An exposed β-strand edge offers a binder backbone hydrogen bonds, but when it is rich in alanine there is little side chain to hold, and nonpolar contact must be sought nearby. This site on a GFA family protein from Alphaproteobacteria posed that problem to a 73-residue minibinder. All structures and binding effects described here were inferred by computation, not observed.

The target sequence was: MLVALCHCLECQKRTGGPFGVAAFYPEAAVATAGAATTYRRTGDSGEDITFHFCPTCGSSVFWYPMIKPGMVAIAVGAFADPAFPAPAKQVYTGHRHAWVDLEIGSAPEPTPP

The starting binder was: GPPVPVVDALDKLREKGVKFSKEEQENYRKRLKEIAELADKHGIPHALIYDEKASSLDEAIESLKKKLEKRIQ

Backbone model:
């Protein structure tokens, strides 16, 4: 299981916050129930990505990441668990808000990858 | 109701050396679906994962039930 924090502008837009945080699992390891509101966008590679949201509260719940075929990404907030593991890495730091200063993806001493 | 992804414990338990018959895996998947449907009915939480301390399929299922019960109460 990998937990990652993404600063890209699309993640900021999707969450309404300064970044998105997702946990990644093989599709075969995830059972689903219920129905989602979906939003589909075309990624830089020309392939669509479909985001699944709760139709009742609007929360971002899960999607299938183009860069990790066979994986499902679950928005960490969807677990509603403040003890959920911290991100092991962060990406697209060039879009990081200057006031977001997190020690993530440091050398293995404080947080293992 | 809302979408409820539920993460199964099969790979984690296999890493711990636990083995399962086909029937045990199928029953486990059915129980996961039932939990997802119950969570769907109540709307919170929108995603569930077993407790990594679980050492059996039954313990993994019980951990999910406890998390859901906390949110229903």
């Amino acid at each position: 299981m990998l937990v990652a924090l993404c600063h890209c502008l699309e993640c900021q837009k999707r969450t309404g916050g300064p970044f998105g945080v997702a946990a990644f699992y093989p599709e075969a390891a995830v059972a689903t129930a219920g129905a989602a509101t979906t939003y589909r966008r075309t990624g830089d590679s020309g392939e669509d990505i479909t985001f699944h949201f709760c139709p009742t509260c609007g929360s971002s719940v899960f999607w299938y990441p183009m860069i990790k075929p066979g994986m499902v990404a679950i928005a960490v907030g969807a677990f509603a668990d403040p003890a959920f593991p911290a991100p092991a890495k962060q990406v697209y730091t060039g879009h990081r808000h200057a006031w977001v200063d997190l020690e993530i993806g440091s050398a293995p001493e404080p947080t293992p990858p | 109701g809302p979408p409820v992804p539920v993460v199964d414990a099969l790979d984690k338990l296999r890493e711990k050396g636990v083995k399962f018959s086909k029937e045990e895996q199928e029953n486990y998947r059915k129980r996961l679906k039932e939990i997802a449907e119950l969570a769907d009915k109540h709307g919170i939480p929108h995603a569930l994962i077993y407790d990594e301390k679980a050492s059996s399929l039954d313990e993994a299922i019980e951990s999910l039930k406890k998390k859901l019960e906390k949110r229903i109460q």

The binder's strand paired with the target's backbone at Ala29, Ala31 and Ala33, its second helix lay alongside, and a loop met target Ala78 and Phe79. Each variant carried two binder mutations and was compared with its parent, the best design up to that point.

The first variant combined Val4Ile and Ala47Tyr. Val4 had hydrogen-bonded to target Ala33, while Ala47 bonded to the backbone of target Ala78 and rested against it and Phe79. With these installed, the binder was predicted to be far inferior. No reliable complex emerged, possibly because tyrosine crowded the loop.

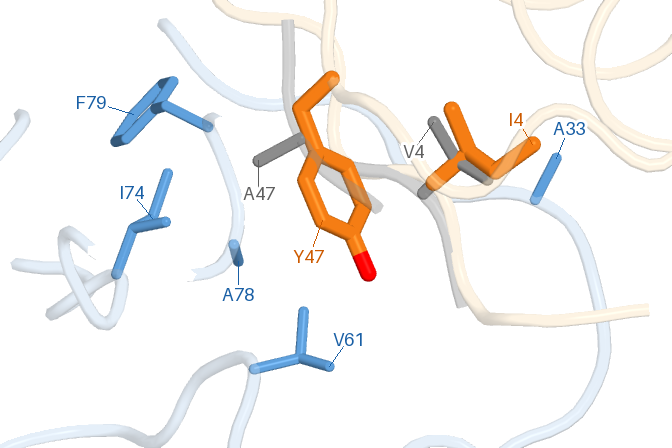
Val4Ile and Ala47Tyr (old side chains gray, new orange) near target Ala33, Ala78 and Phe79 (blue). The close-ups each come from a single predicted structure, whose polar contacts are dashed; the discussion ignores those that don't recur across predictions.

Glu37Asn changed a helix residue that grazed target Ala33, and Ala47Gly removed the methyl facing target Ala78 and Phe79. Predicted binding was about level with the parent, which was retained. Gly47 lost the packing but kept its hydrogen bond, suggesting that the methyl was dispensable.

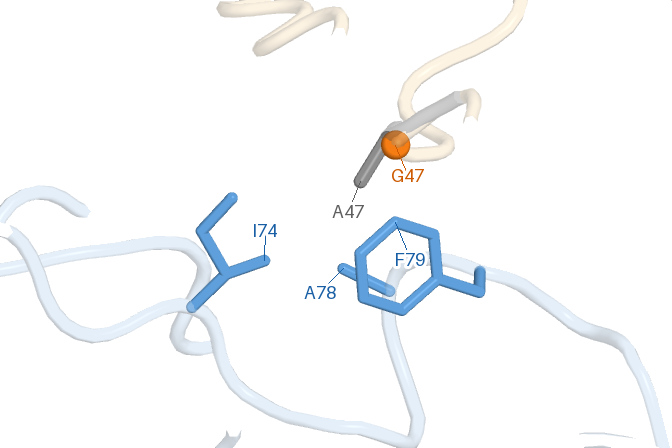
Ala47Gly beside target Ile74, Ala78 and Phe79.

Asp40Glu lengthened a helix residue lying on target Gly34, while Ala47Ile enlarged the one against target Ala78 and Phe79. According to the model, the pair severely impaired recognition. The binder could not be placed with confidence, and added bulk at either position may have been responsible.

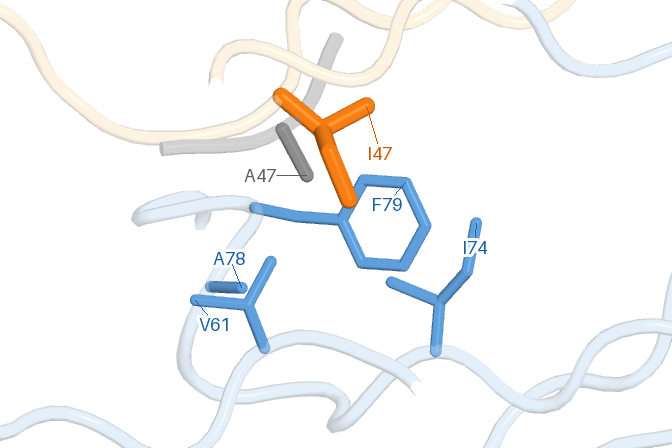
Ala47Ile with target Val61, Ile74, Ala78 and Phe79.

Val4Asp altered the strand opposite target Ala33, and Ile49Asn replaced a loop residue contacting target Tyr25 and Phe79. The computed grip loosened greatly, leaving no dependable pose. Aspartate generally suits strands poorly, and asparagine offers aromatic rings less surface, so either could have contributed.

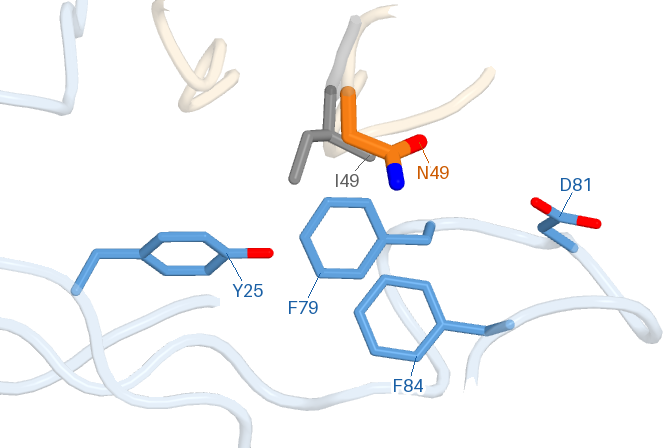
Ile49Asn near target Tyr25, Phe79 and Phe84.

Val4Tyr and Asp8Val changed residues bonded to the target backbone at Ala33 and Ala29, respectively. With both in place, the binder was expected to be inferior. The pose shifted: Tyr4 lost its hydrogen bond and Val8 bonded to target Ala31 instead, suggesting that the strand had slipped out of register.

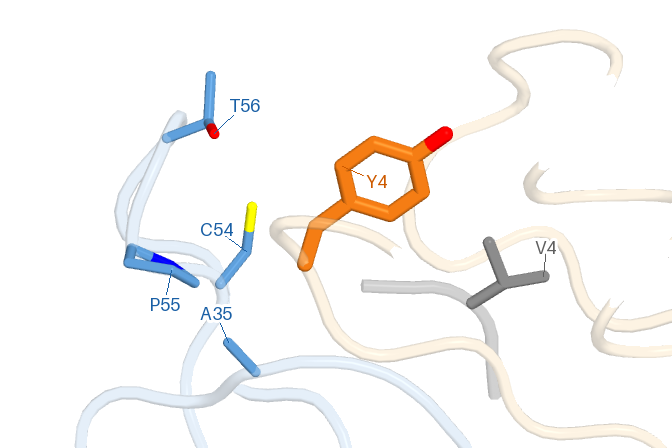
Val4Tyr near target Ala35, Cys54 and Thr56, with the old binder laid onto the new pose.

Asp8Phe replaced the partner of target Ala29, and Leu48Met a loop residue that brushed target Phe79. Modelled binding fell below the parent's. Met48 remained peripheral, but Phe8 bonded to target Ala31 and binder Pro2 and Pro3 lost packing, again implying a displaced strand.

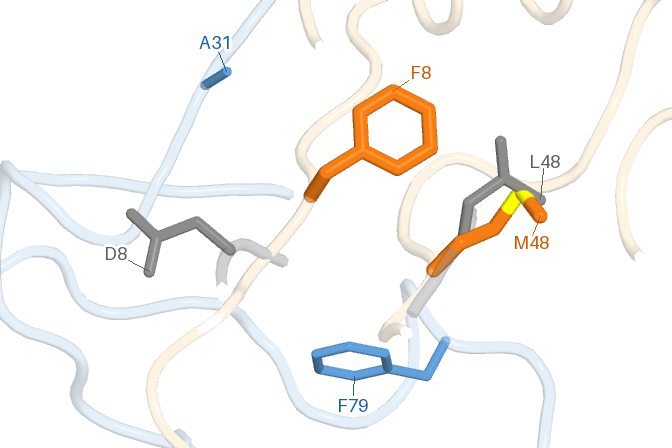
Asp8Phe and Leu48Met with target Ala31 and Phe79, the old binder overlaid on the new pose.

Ala47Val, facing target Ala78 and Phe79, came with Arg71Leu, at a third-helix position that scarcely reached target Ala80. The model indicated much poorer recognition and gave no credible arrangement. Even valine may have been too large at position 47, although the lost arginine could also have mattered.

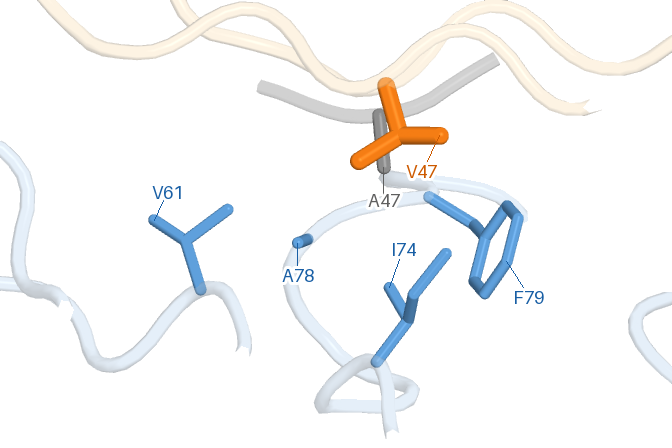
Ala47Val among target Val61, Ile74, Ala78 and Phe79.

The binder was next altered by Val6Gln, where its strand bonded to target Ala31, and Pro45Gly, where its loop skimmed target Ala78 to Ala80. Its predicted hold weakened sharply. Without a trustworthy pose the cause was unclear, though losing a strand-favoring valine and a rigid proline could have loosened both segments.

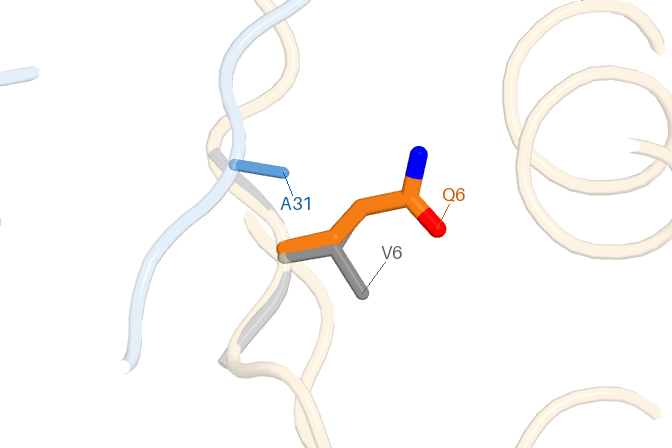
Val6Gln opposite target Ala31.

Pro2His removed a ring resting on target Cys54, and Ala47Val again enlarged the contact with target Ala78 and Phe79. With these mutations, the binder was computed to be inferior. No convincing complex formed, and the recurrence of valine cast suspicion on position 47.

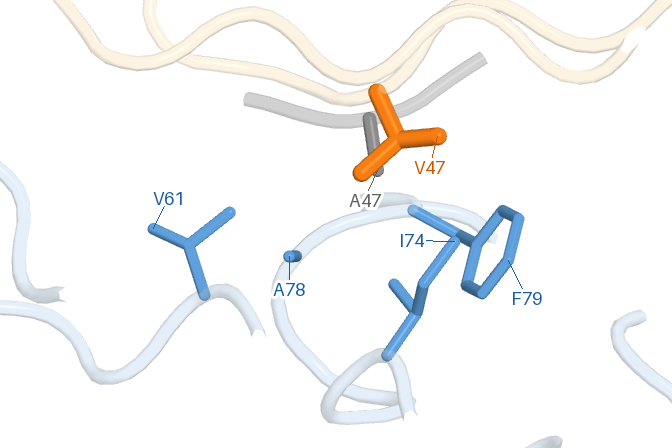
Ala47Val facing target Val61, Ile74, Ala78 and Phe79.

Pro5Phe replaced a strand residue nestled against target Val61, Phe62 and Ile74, while Pro45Gln changed the light contact with target Ala78 to Ala80. Predicted binding went down. Phe5 left Phe62 and reached target Thr32, Ala78 and Phe79, but binder His46 lost its hydrogen bond to Ala78, as though the ring had displaced the loop.

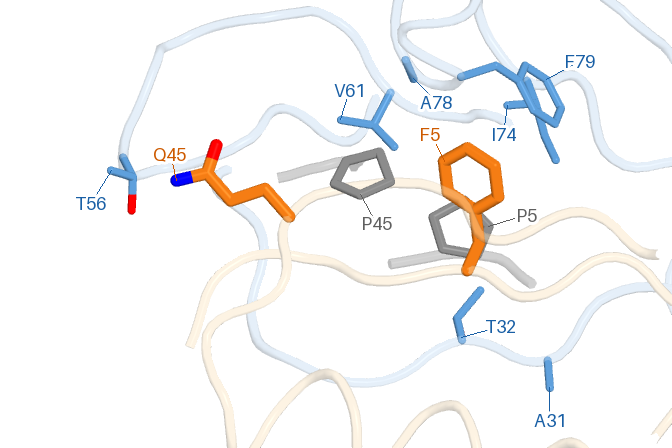
Pro5Phe and Pro45Gln with target Thr32, Thr56, Val61, Ile74 and Phe79.

Leu32Val and Asp40Ser shortened two residues of the second helix, the former without a steady partner and the latter against target Gly34. In the model, recognition improved greatly, and this variant became the parent. Val32 grazed target Ala31, while Ser40 and binder Glu37 both settled against target Ala33. Smaller side chains plausibly let the helix fit the target strand more closely, though neither mutation was tested alone.

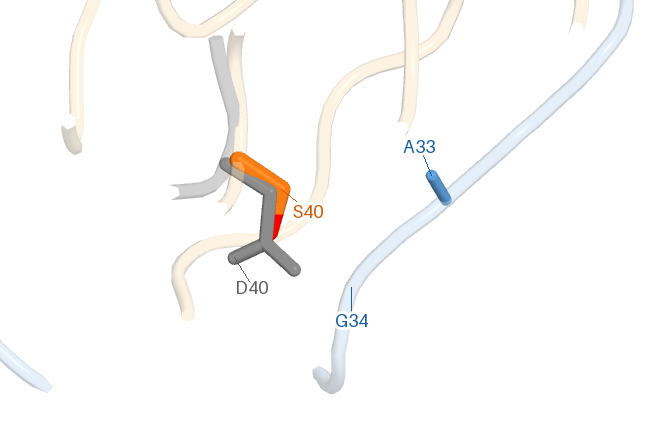
Asp40Ser beside target Ala33 and Gly34.

The new parent received Val6Glu, at the partner of target Ala31, and Ser40Thr, at the contact with target Ala33. Its modelled grip slackened greatly. Glu6 kept the backbone bond, but Thr40 moved to target Gly34 and binder Glu37 lost its packing on Ala33. A disturbed helix, a charge on the strand, or both may have been the cause.

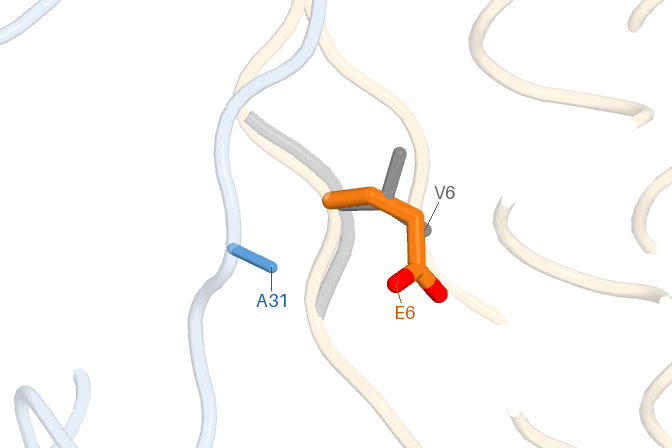
Val6Glu opposite target Ala31.

Ala47Ile and Leu48Met changed neighbors that respectively pressed on target Ala78 and Phe79 and only brushed Phe79. So modified, the binder was predicted to be much inferior. Met48 still grazed Phe79, but Ile47 lost all steady contact, including the hydrogen bond, consistent with bulk holding the loop away.

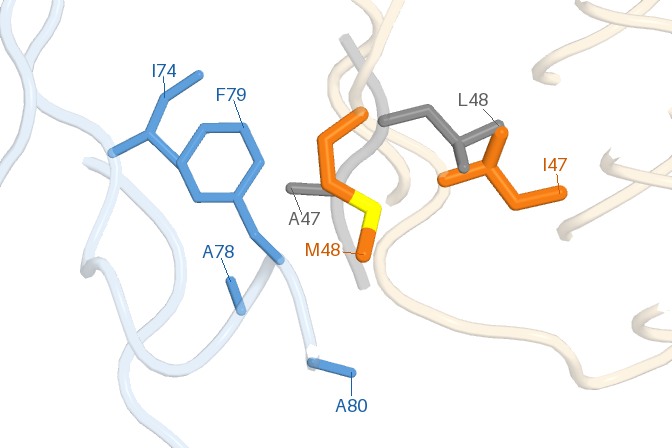
Ala47Ile and Leu48Met near target Ile74, Ala78, Phe79 and Ala80.

Pro3Tyr replaced a residue lying on target Ala35, Ala36 and Cys54, and Ala47Trp the one on target Ala78 and Phe79. Computed binding dropped far below the parent's. No reliable placement remained, perhaps because one or both rings found no room.

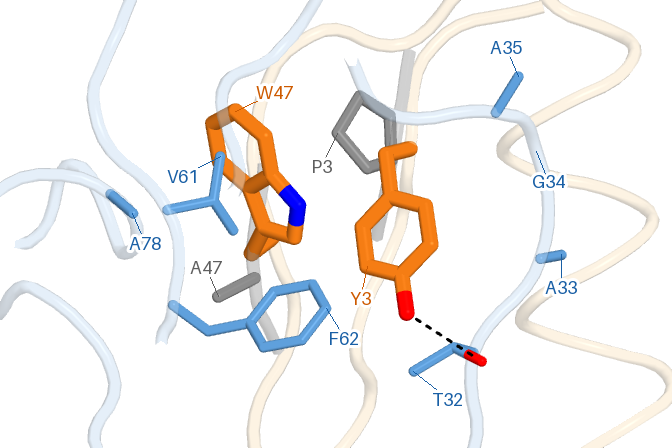
Pro3Tyr and Ala47Trp with target Ala35, Val61, Phe62 and Ala78.

Glu37Ser trimmed a helix contact with target Ala33, while Ala47Ile returned to the site facing target Ala78 and Phe79. Recognition was predicted to suffer severely. Ser37 hardly reached Ala33. Ile47 this time kept its contacts and added target Ile74, but binder Pro5 lost target Phe62 and Ile74, and binder Ile49 lost target Tyr25. Isoleucine apparently fitted only at its neighbors' expense.

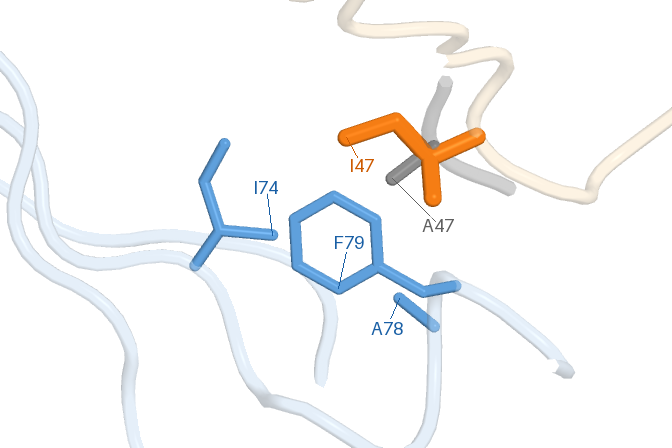
Ala47Ile against target Ile74, Ala78 and Phe79.

Glu15Tyr altered a first-helix residue with no steady partner, and Glu52Ala a loop residue that brushed target Met1. The expected grip stayed much as it was, and the parent was kept. Neither new residue engaged the target consistently, which probably explained the indifference.

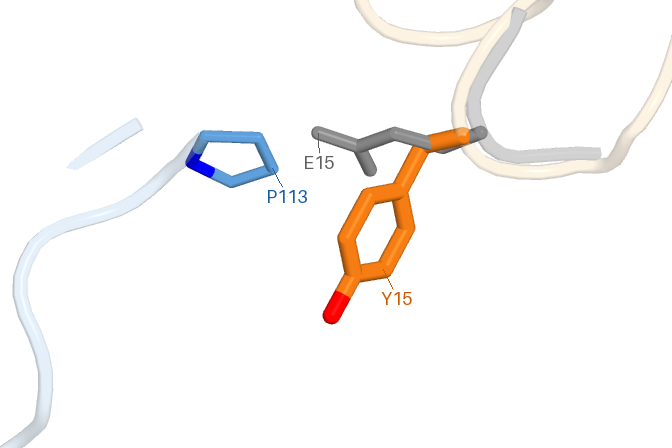
Glu15Tyr with target Pro113.

Pro5Tyr changed the contact with target Val61, Phe62 and Ile74, and Asp8Phe the one with target Ala29. With both installed, the modelled binder was far inferior. Phe8 kept its bond and spread over target Ala29 to Ala31, but Tyr5 traded Val61 and Ile74 for target Val30 and Thr32, and the binder's helix lost its packing on target Ala33. The rings may have wedged that helix away.

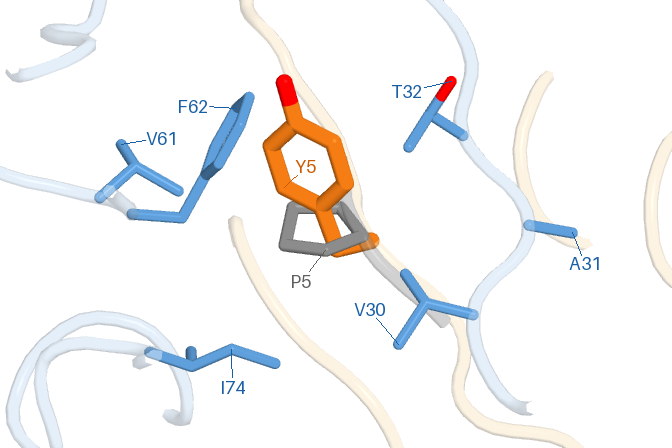
Pro5Tyr among target Val30, Thr32, Val61, Phe62 and Ile74.

Pro3Val replaced the residue on target Ala35, Ala36 and Cys54, and Ile49Arg the one on target Tyr25 and Phe79. Predicted binding rose, and both were kept. Val3 formed a backbone hydrogen bond with Ala35, plausibly through the amide hydrogen that proline lacks, and lay against target Ala35, Ala36, Val61 and Phe62. Arg49 stretched across target Phe79, Phe84 and Pro85, rings that could suit its long chain and flat guanidinium group. Their separate contributions remained unresolved.

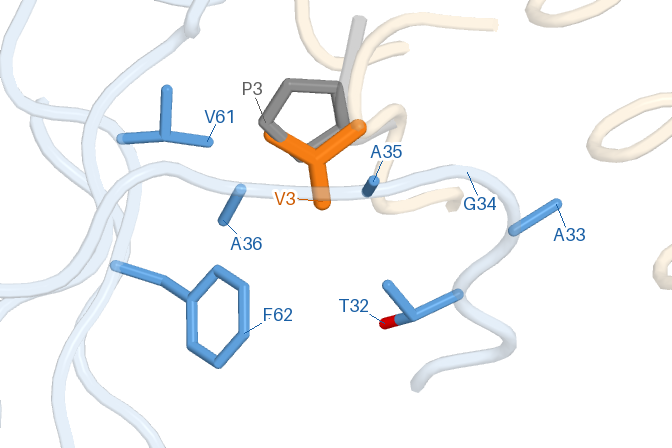
Pro3Val with target Ala35, Ala36, Val61 and Phe62.

This variant, carrying Pro3Val, Leu32Val, Asp40Ser and Ile49Arg, was the best overall and was predicted to bind far better than the start. Its sequence was: GPVVPVVDALDKLREKGVKFSKEEQENYRKRVKEIAELASKHGIPHALRYDEKASSLDEAIESLKKKLEKRIQ

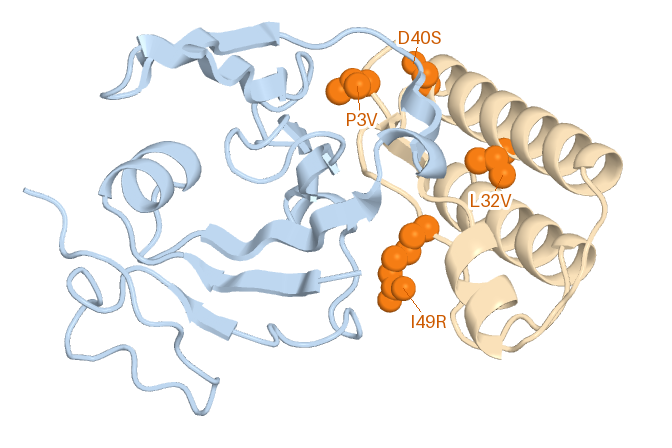
The final complex, with the target pale blue, the binder pale orange and side chains differing from the start as orange spheres.

The predictions favored a binder whose residues 3, 4, 6 and 8 paired in register with the target backbone at Ala35, Ala33, Ala31 and Ala29. Valine suited the first three and aspartate the last, with a compact Pro5 on target Val61 and Ile74 and binder Val7 on target Tyr25 and Phe79. In the binder's helix they favored the smaller Val32 and Ser40, with Lys33 bonding to target Thr32 and Glu37 lying on target Ala33. In its loop they favored alanine at position 47, or tolerated glycine, bonded to target Ala78, and a long arginine at 49 reaching the target's phenylalanines. Although paired mutations left individual effects uncertain, the predictions argued against aromatic rings at positions 3, 5 and 8, polar replacements for Val4 or Val6 and, most consistently, anything larger than alanine at position 47.